Researcher: The binder covers a patch of helices and adjoining loops on the nitrogen fixation protein NifU from Mycoplasmopsis pulmonis. It is a nanobody, numbered sequentially rather than by an antibody scheme.

The target sequence is: MTKLNENEKRKLIMKHYEFPINLDKNLDEKTANQIYSSSCADSISIKLEIDKNIVKNISFNGSGCAIFISSTDLLLEQIKNKNIDEVLDIIENYKNMINAKENVKDDKLGNLVIFENVKKHLNRAKCASLTADFIEEKLKKHSS

The starting binder is: EVQLVESGGGLVQAGGSLRLSCVASGITLGNYLNAWYRQPPGNERDWVATIIRGITVDADSVKGRFTVSRDNAKNTLYLQMNSLEPEDTATYYCWDLRHNIWGQGTLVTVSS

Modelled complex:
Amino acid sequence: MTKLNENEKRKLIMKHYEFPINLDKNLDEKTANQIYSSSCADSISIKLEIDKNIVKNISFNGSGCAIFISSTDLLLEQIKNKNIDEVLDIIENYKNMINAKENVKDDKLGNLVIFENVKKHLNRAKCASLTADFIEEKLKKHSS
Amino acid sequence: EVQLVESGGGLVQAGGSLRLSCVASGITLGNYLNAWYRQPPGNERDWVATIIRGITVDADSVKGRFTVSRDNAKNTLYLQMNSLEPEDTATYYCWDLRHNIWGQGTLVTVSS
């Protein structure tokens, strides 16, 4: 895999933190699912709509560190309009990448490769995995 | 056949403008990461600008002067280069992250 420029990745993370694509400021927090981080006081609300095993509508609102917000935004963009099994496969590969595990399939990661270095630097891998863990749990309950 | 083909390079006076095009065939650029890189004579390939969907970022050396854009209907990536300086002289390459393919490059020469 061609390695992305480090400055490029930093700027992309900051842009998706400052101007997320999948932010919905009108999201009703009382009807949305909440994600909290005990370690960094991050919180977001996620709206996840599934139709016939396809992730149709997905958006978020909330606050948190740059890694948490940007990884949420790009993960949601990567998985929209995909079936549950493909989404779970993307999440598995993403979590393997940020946790420095083997057998990562690059074609499943798409734009998520910009987070490859969270495994190295004061390691924010936990923040980068919060939304992925939540979506994985929700989708597994939906399929069972 | 899968390829990226750059065009629009050439000789331009300092202060001038050029627009580079990168036409993709055999793949669809879509909303995935595409980037422009450049290789000045005798130097390593340097990052210039990147687009994901509608969000763009650029290198500090070209900030405010170059604009990357993408027209998905034409399956084409663009680089608008303004206020060109002799230091911008390089071969410019487009890159598609998803398929890890590069174009063959287009030479831009900026004379003083």
């Amino acid at each position: 895999m061609t390695k992305l420029n480090e400055n490029e990745k930093r700027k992309l993370i900051m842009k998706h933190y400052e101007f997320p694509i999948n932010l919905d400021k009108n999201l009703d927090e009382k009807t949305a699912n909440q994600i909290y981080s005990s370690s960094c006081a991050d919180s977001i609300s996620i709206k996840l709509e599934i139709d016939k095993n396809i992730v149709k509508n997905i958006s978020f609102n909330g606050s948190g560190c740059a890694i948490f917000i940007s990884s949420t935004d790009l993960l949601l963009e990567q998985i929209k309009n995909k079936n549950i099994d493909e989404v779970l496969d993307i999440i598995e590969n993403y979590k393997n990448m940020i946790n420095a595990k083997e057998n990562v399939k690059d074609d499943k990661l798409g734009n998520l490769v910009i987070f490859e270095n969270v495994k190295k630097h004061l390691n924010r891998a936990k923040c980068a995995s919060l939304t992925a863990d939540f979506i994985e749990e929700k989708l597994k309950k939906h399929s069972s | 056949e899968v390829q990226l083909v750059e065009s629009g390079g050439g000789l331009v006076q300092a202060g001038g403008s050029l627009r580079l095009s990168c036409v993709a065939s055999g793949i669809t650029l879509g909303n995935y990461l595409n980037a422009w890189y450049r290789q000045p004579p005798g130097n390593e390939r340097d990052w210039v600008a990147t687009i994901i969907r509608g969000i763009t970022v650029d290198a500090d050396s070209v900030k405010g002067r170059f604009t990357v854009s993408r027209d998905n209907a034409k399956n084409t990536l663009y680089l608008q280069m303004n206020s060109l300086e002799p230091e911008d002289t390089a071969t410019y390459y487009c890159w598609d992250l998803r398929h890890n393919i590069w174009g063959q490059g287009t030479l831009v020469t900026v004379s003083s």

Modeller: All structures and binding outcomes here are computational estimates, and none has been measured. Each variant is compared with the reference, the best design so far.

Researcher: Would the binder's p.Ile52Trp variant, in CDR2, bind more weakly than the reference, or more strongly?

Modeller: Far more weakly, the prediction says. Ile52 rests against target Leu12 and Asn111, and with tryptophan no reliable binding pose emerges. The bulky ring may not fit the interface as it stands.

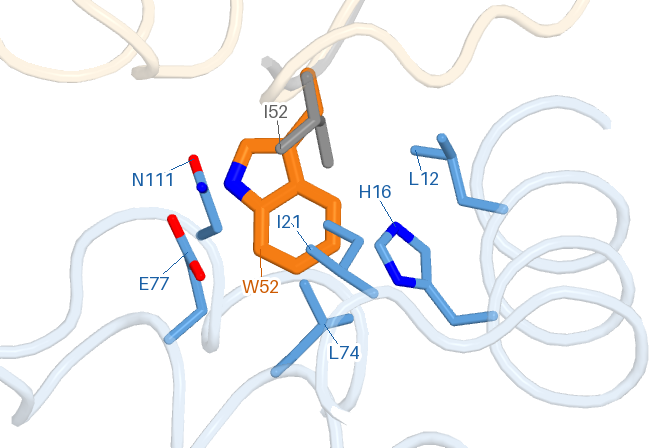
Binder p.Ile52Trp overlaid on the reference pose, with the old side chain gray, the new one orange, and target residues, including Leu12 and Asn111, blue. These views use one predicted model apiece and draw its polar contacts as dashes; the text follows the consensus of the predictions, so the two can differ.

Researcher: What happens to binding with p.Tyr32Arg, in CDR1?

Modeller: Predicted binding gets much weaker. Tyr32 lies against target Gly110, while the arginine variant cannot be placed with confidence. Glycine leaves the backbone exposed, which may suit a flat ring better than a flexible, charged chain.

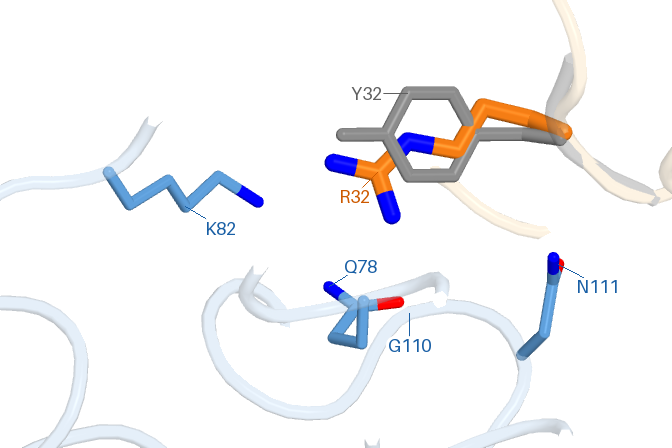
Binder p.Tyr32Arg on the reference pose, with target Gln78, Lys82, Gly110 and Asn111.

Researcher: Can p.Tyr32Ser be regarded as beneficial?

Modeller: No, it is predicted to be detrimental, though less so than arginine. The pose is again uncertain, and serine is probably too small to replace the ring against target Gly110.

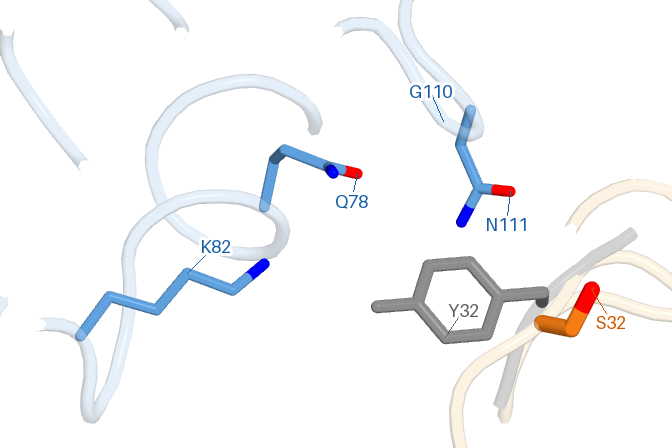
Binder p.Tyr32Ser, with target Gln78, Lys82, Gly110 and Asn111.

Researcher: Does p.Ile52Val/p.Asn100Tyr bind more tightly than the reference?

Modeller: No, computed binding is far weaker, with no dependable pose. Valine shortens the side chain that meets target Leu12 and Asn111, while tyrosine adds bulk in CDR3, where Asn100 only grazes target Met1 and Thr2. Either could be responsible.

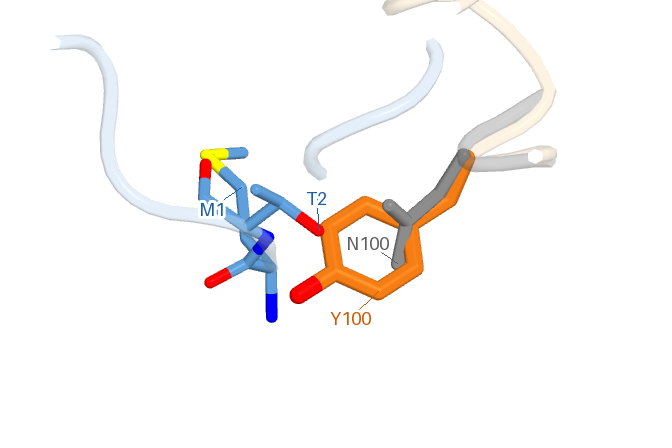
Binder p.Asn100Tyr on the reference pose, with target Met1 and Thr2.

Researcher: Is p.Thr50Asp/p.Ile52Gln an improvement?

Modeller: No, a large predicted regression, leaving the pose unresolved. Thr50 in CDR2 hydrogen-bonds to target Glu8, which aspartate would probably repel. Glutamine also puts a polar group where Ile52 meets the greasy target Leu12, so the two effects cannot be separated.

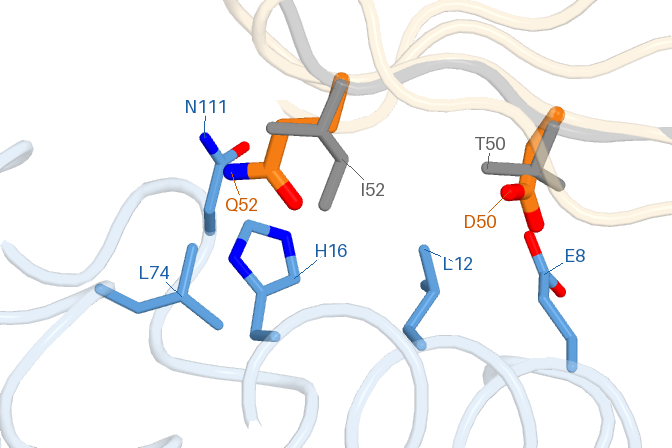
Binder p.Thr50Asp/p.Ile52Gln on the reference pose, with target Glu8, Leu12 and Asn111.

Researcher: Would p.Leu33Tyr/p.Val57Tyr hurt how the binder sticks?

Modeller: Yes, it's predicted to hurt badly. Leu33 in CDR1 touches target Leu4 and makes a backbone hydrogen bond to target Asn111. Val57 in CDR2 nestles among target Lys11, Leu12 and Lys15. With both enlarged, no convincing complex forms, perhaps because at least one ring crowds the interface.

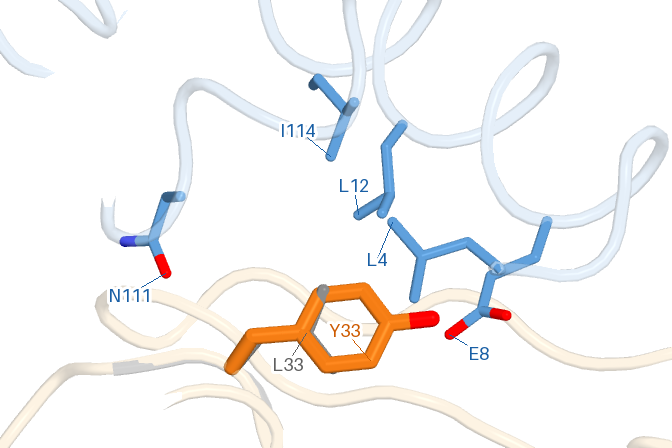
Binder p.Leu33Tyr on the reference pose, with target Leu4, Leu12 and Asn111.

Researcher: Would p.Val57Ala bind more weakly or more strongly?

Modeller: Much more weakly, by prediction, and without a settled pose. Alanine lacks valine's two methyl branches, so this reference may depend on their packing against target Leu12 and the hydrocarbon stems of target Lys11 and Lys15.

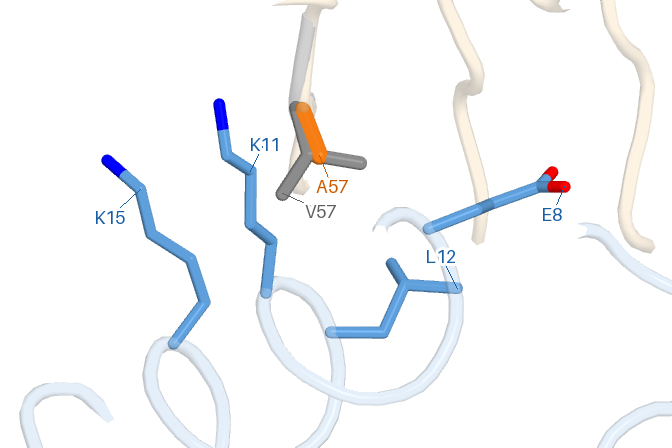
Binder p.Val57Ala on the reference pose, with target Glu8, Lys11, Leu12 and Lys15.

Researcher: What happens if we go with p.Tyr32Arg/p.Ile55Val?

Modeller: Modelled binding drops sharply, and the placement is unreliable. Valine trims Ile55 in CDR2, which leans on target Lys15, His16 and Ile21. But replacing Tyr32 with arginine beside target Gly110 is very damaging alone, so this says little about valine.

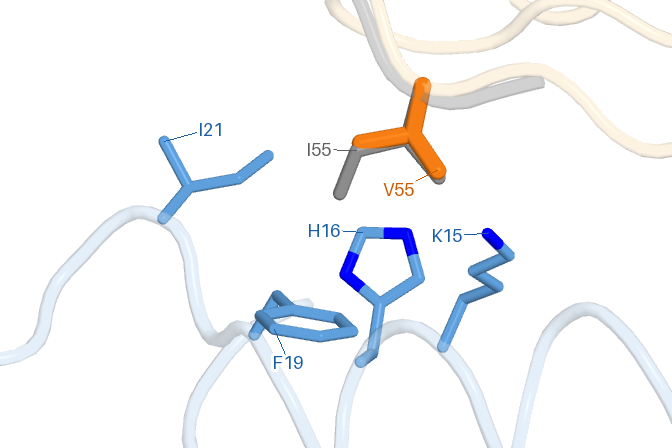
Binder p.Ile55Val on the reference pose, with target Lys15, His16, Phe19 and Ile21.

Researcher: Can p.Tyr32Val/p.Ile52Asn be counted as beneficial?

Modeller: No, it is computed to be strongly detrimental, with no trustworthy pose. The ring against target Gly110 goes, and a polar amide replaces the hydrocarbon beside target Leu12. Lost packing at either site could explain it. The starting binder remains the reference.

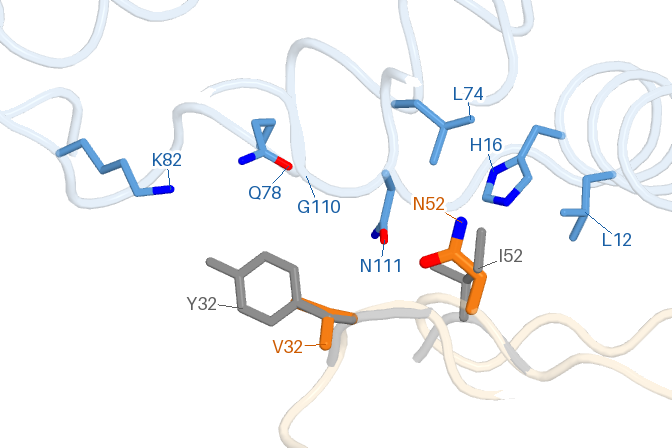
Binder p.Tyr32Val/p.Ile52Asn on the reference pose, with target Leu12, Gly110 and Asn111.

Researcher: Does p.Gly54Pro bind the target more tightly?

Modeller: Yes, it is predicted to bind more tightly, and becomes the reference. Gly54 in CDR2 has no consistent contact, whereas proline sits against target Ile21 and may also stiffen the loop. Binder Asn31 gains a backbone hydrogen bond to target Asn111. Binder Arg53 loses its packing on target Ile21 and its salt bridge to target Glu77, but escapes the like charge of target Lys80.

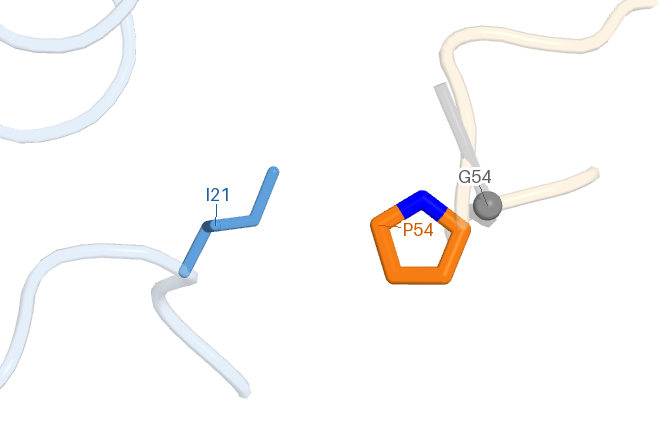
Binder p.Gly54Pro, with target Ile21.

Researcher: Does p.Leu33Arg/p.Ala59Pro represent an improvement?

Modeller: No, a large regression in modelled binding, with no clear pose. Arginine brings charge to where Leu33 meets the nonpolar target Leu4. Ala59 only brushes target Lys11, but proline could distort the CDR2 backbone there. Neither change is isolated.

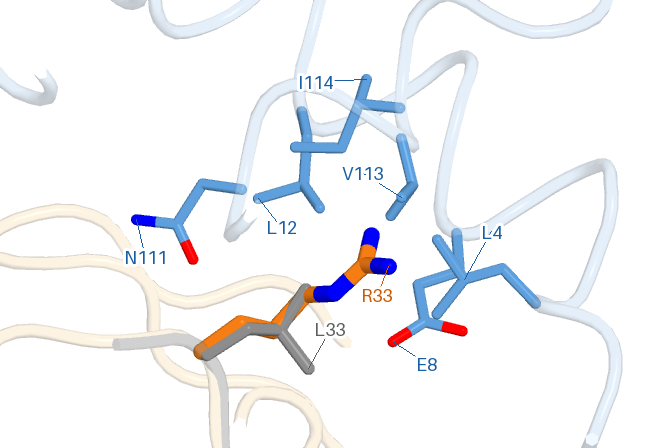
Binder p.Leu33Arg on the reference pose, with target Leu4, Leu12, Asn111 and Ile114.

Researcher: Would p.Leu33Tyr/p.Thr56Phe hurt binding?

Modeller: No, it is expected to help, and both changes join the reference. Where leucine touches target Leu4, Tyr33 reaches target Leu12, Leu74, Asn111 and Ile114. It keeps the backbone bond and adds a hydrogen bond to target His16, as suits a ring with a polar tip. Phe56 in CDR2, like threonine, only skims target Lys15.

Elsewhere, binder Asn31 and Tyr32 gain hydrogen bonds to the target's Glu77 backbone and Gln78, respectively. Binder Tyr37 loses its bond to target Glu8, and binder Trp47 its packing on target Asn5 and Asn7. The contacts point to Tyr33, though it is never tested alone. Its earlier failure may reflect the accompanying p.Val57Tyr or the absence of binder Pro54.

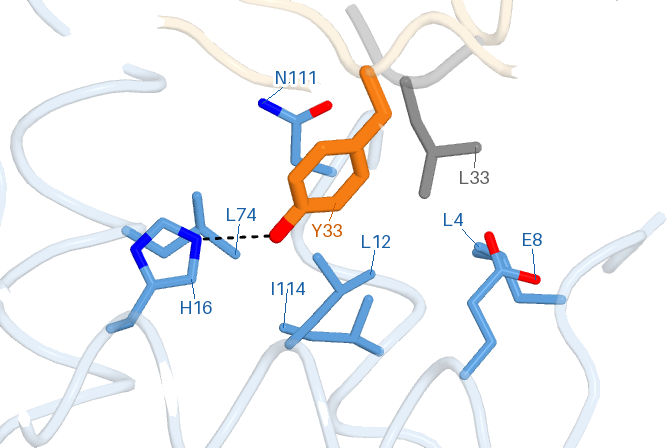
Binder p.Leu33Tyr, with target Leu12, His16, Leu74, Asn111 and Ile114.

Researcher: Would p.Asn31Leu/p.Ile52Trp bind more weakly than the reference, or more strongly?

Modeller: More strongly, the prediction says, and both are carried forward. Ile52 by now touches target Ile21, while Trp52 spreads across target His16, Ile21, Leu74 and Glu77. Leu31 gives up asparagine's bonds to target Glu77 and Asn111 and finds no stable partner. Binder Tyr37 gains contact with target Asn5, and binder Tyr32 trades a bond to target Lys82 for packing on target Asn111.

Since tryptophan alone fares so poorly in the starting binder, the intervening changes, or Leu31, probably let the ring fit.

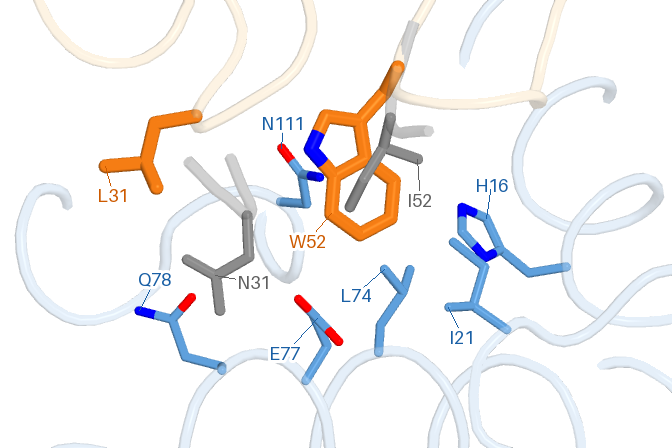
Binder p.Asn31Leu/p.Ile52Trp, with target His16, Ile21, Leu74, Glu77 and Asn111.

Researcher: What happens to binding with p.Tyr33Asp?

Modeller: It is predicted to get far weaker, and the pose becomes doubtful. Aspartate is probably too short to reach target His16, and it puts a charge where the ring meets the hydrophobic target Leu12 and Ile114.

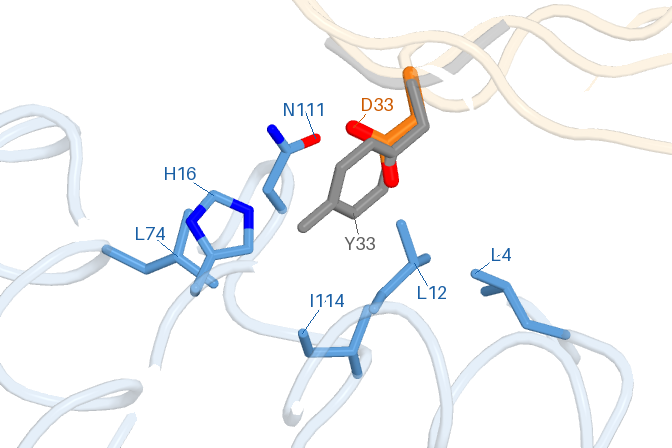
Binder p.Tyr33Asp on the reference pose, with target Leu12, His16, Asn111 and Ile114.

Researcher: Can p.Tyr32Ile/p.Leu97Tyr be regarded as beneficial?

Modeller: No, it is very detrimental to computed binding. Ile32 still meets target Gly110 and Asn111 but loses tyrosine's hydrogen bond and packing with target Gln78. In CDR3, Leu97 lies against target Thr2, Asn111 and Val113, whereas Tyr97 touches target Leu4 and hydrogen-bonds to target Glu8. The new contacts apparently fail to repay the losses, though either change could dominate.

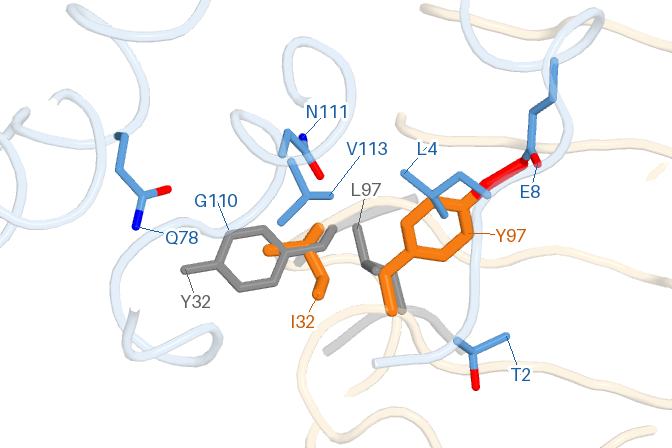
Binder p.Tyr32Ile/p.Leu97Tyr, with target Leu4, Glu8, Gln78, Gly110 and Val113.

Researcher: Does p.Val57Ala, made in the present reference, bind more tightly?

Modeller: No, predicted binding is essentially unchanged, so valine stays. Alanine hardly reaches target Lys11, Leu12 and Lys15, against which valine packs, while binder Asp46 gains a hydrogen bond to target Asn5. This change is very costly in the starting binder, so contacts acquired since may make that packing dispensable.

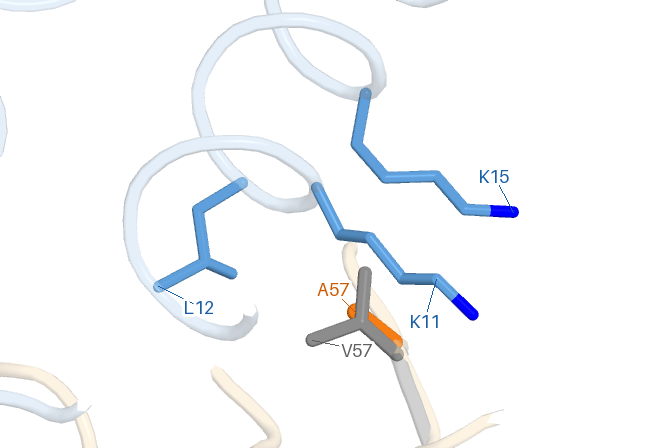
Binder p.Val57Ala, with target Lys11, Leu12 and Lys15.

Researcher: Which design comes out best overall?

Modeller: The one carrying p.Asn31Leu/p.Leu33Tyr/p.Ile52Trp/p.Gly54Pro/p.Thr56Phe. Its predicted binding is far better than the starting binder's, and its interface is modelled with confidence.

Its sequence is: EVQLVESGGGLVQAGGSLRLSCVASGITLGLYYNAWYRQPPGNERDWVATIWRPIFVDADSVKGRFTVSRDNAKNTLYLQMNSLEPEDTATYYCWDLRHNIWGQGTLVTVSS

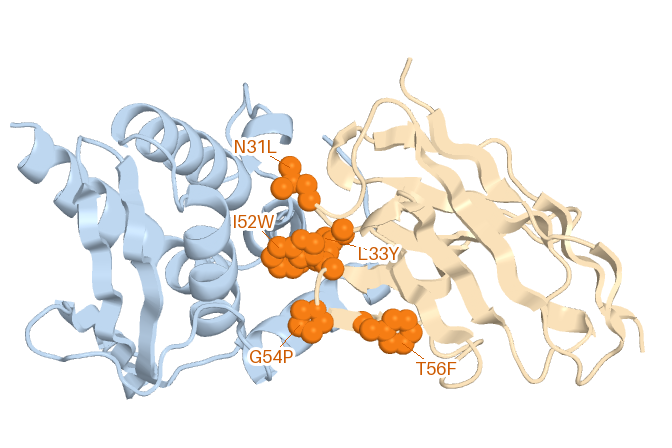
The final complex, with the target pale blue, the binder pale orange, and side chains that differ from the start as orange spheres.

Researcher: What does this target want from a binder?

Modeller: The predictions favor aromatic side chains that combine broad packing with a few hydrogen bonds. Binder Tyr33 covers target Leu12 and Ile114 while bonding to target His16. Binder Tyr32 spans target Gln78, Gly110 and Asn111, and every variant replacing it fares worse. Binder Trp52 covers target Ile21 and Leu74, but is favored only alongside the other retained changes. Of those, proline at binder position 54 is the only one shown to help by itself.

Around this core, binder Tyr37, Trp47 and Thr50 hydrogen-bond to target Glu8. Binder Asp60 forms a salt bridge with target Lys11, and binder Arg53 again has one with target Glu77. Hydrophobic binder Trp95 and Leu97 together cover target Thr2, Leu4 and Val113.

The predictions argue against charge at binder position 33, and against arginine or serine at 32. Paired changes also cast doubt on an acid at 50, small or polar residues at 52, and tyrosine at 57 or 97. Valine is the safer choice at 57, where, as at 52, the effect of a change depends on the rest of the binder.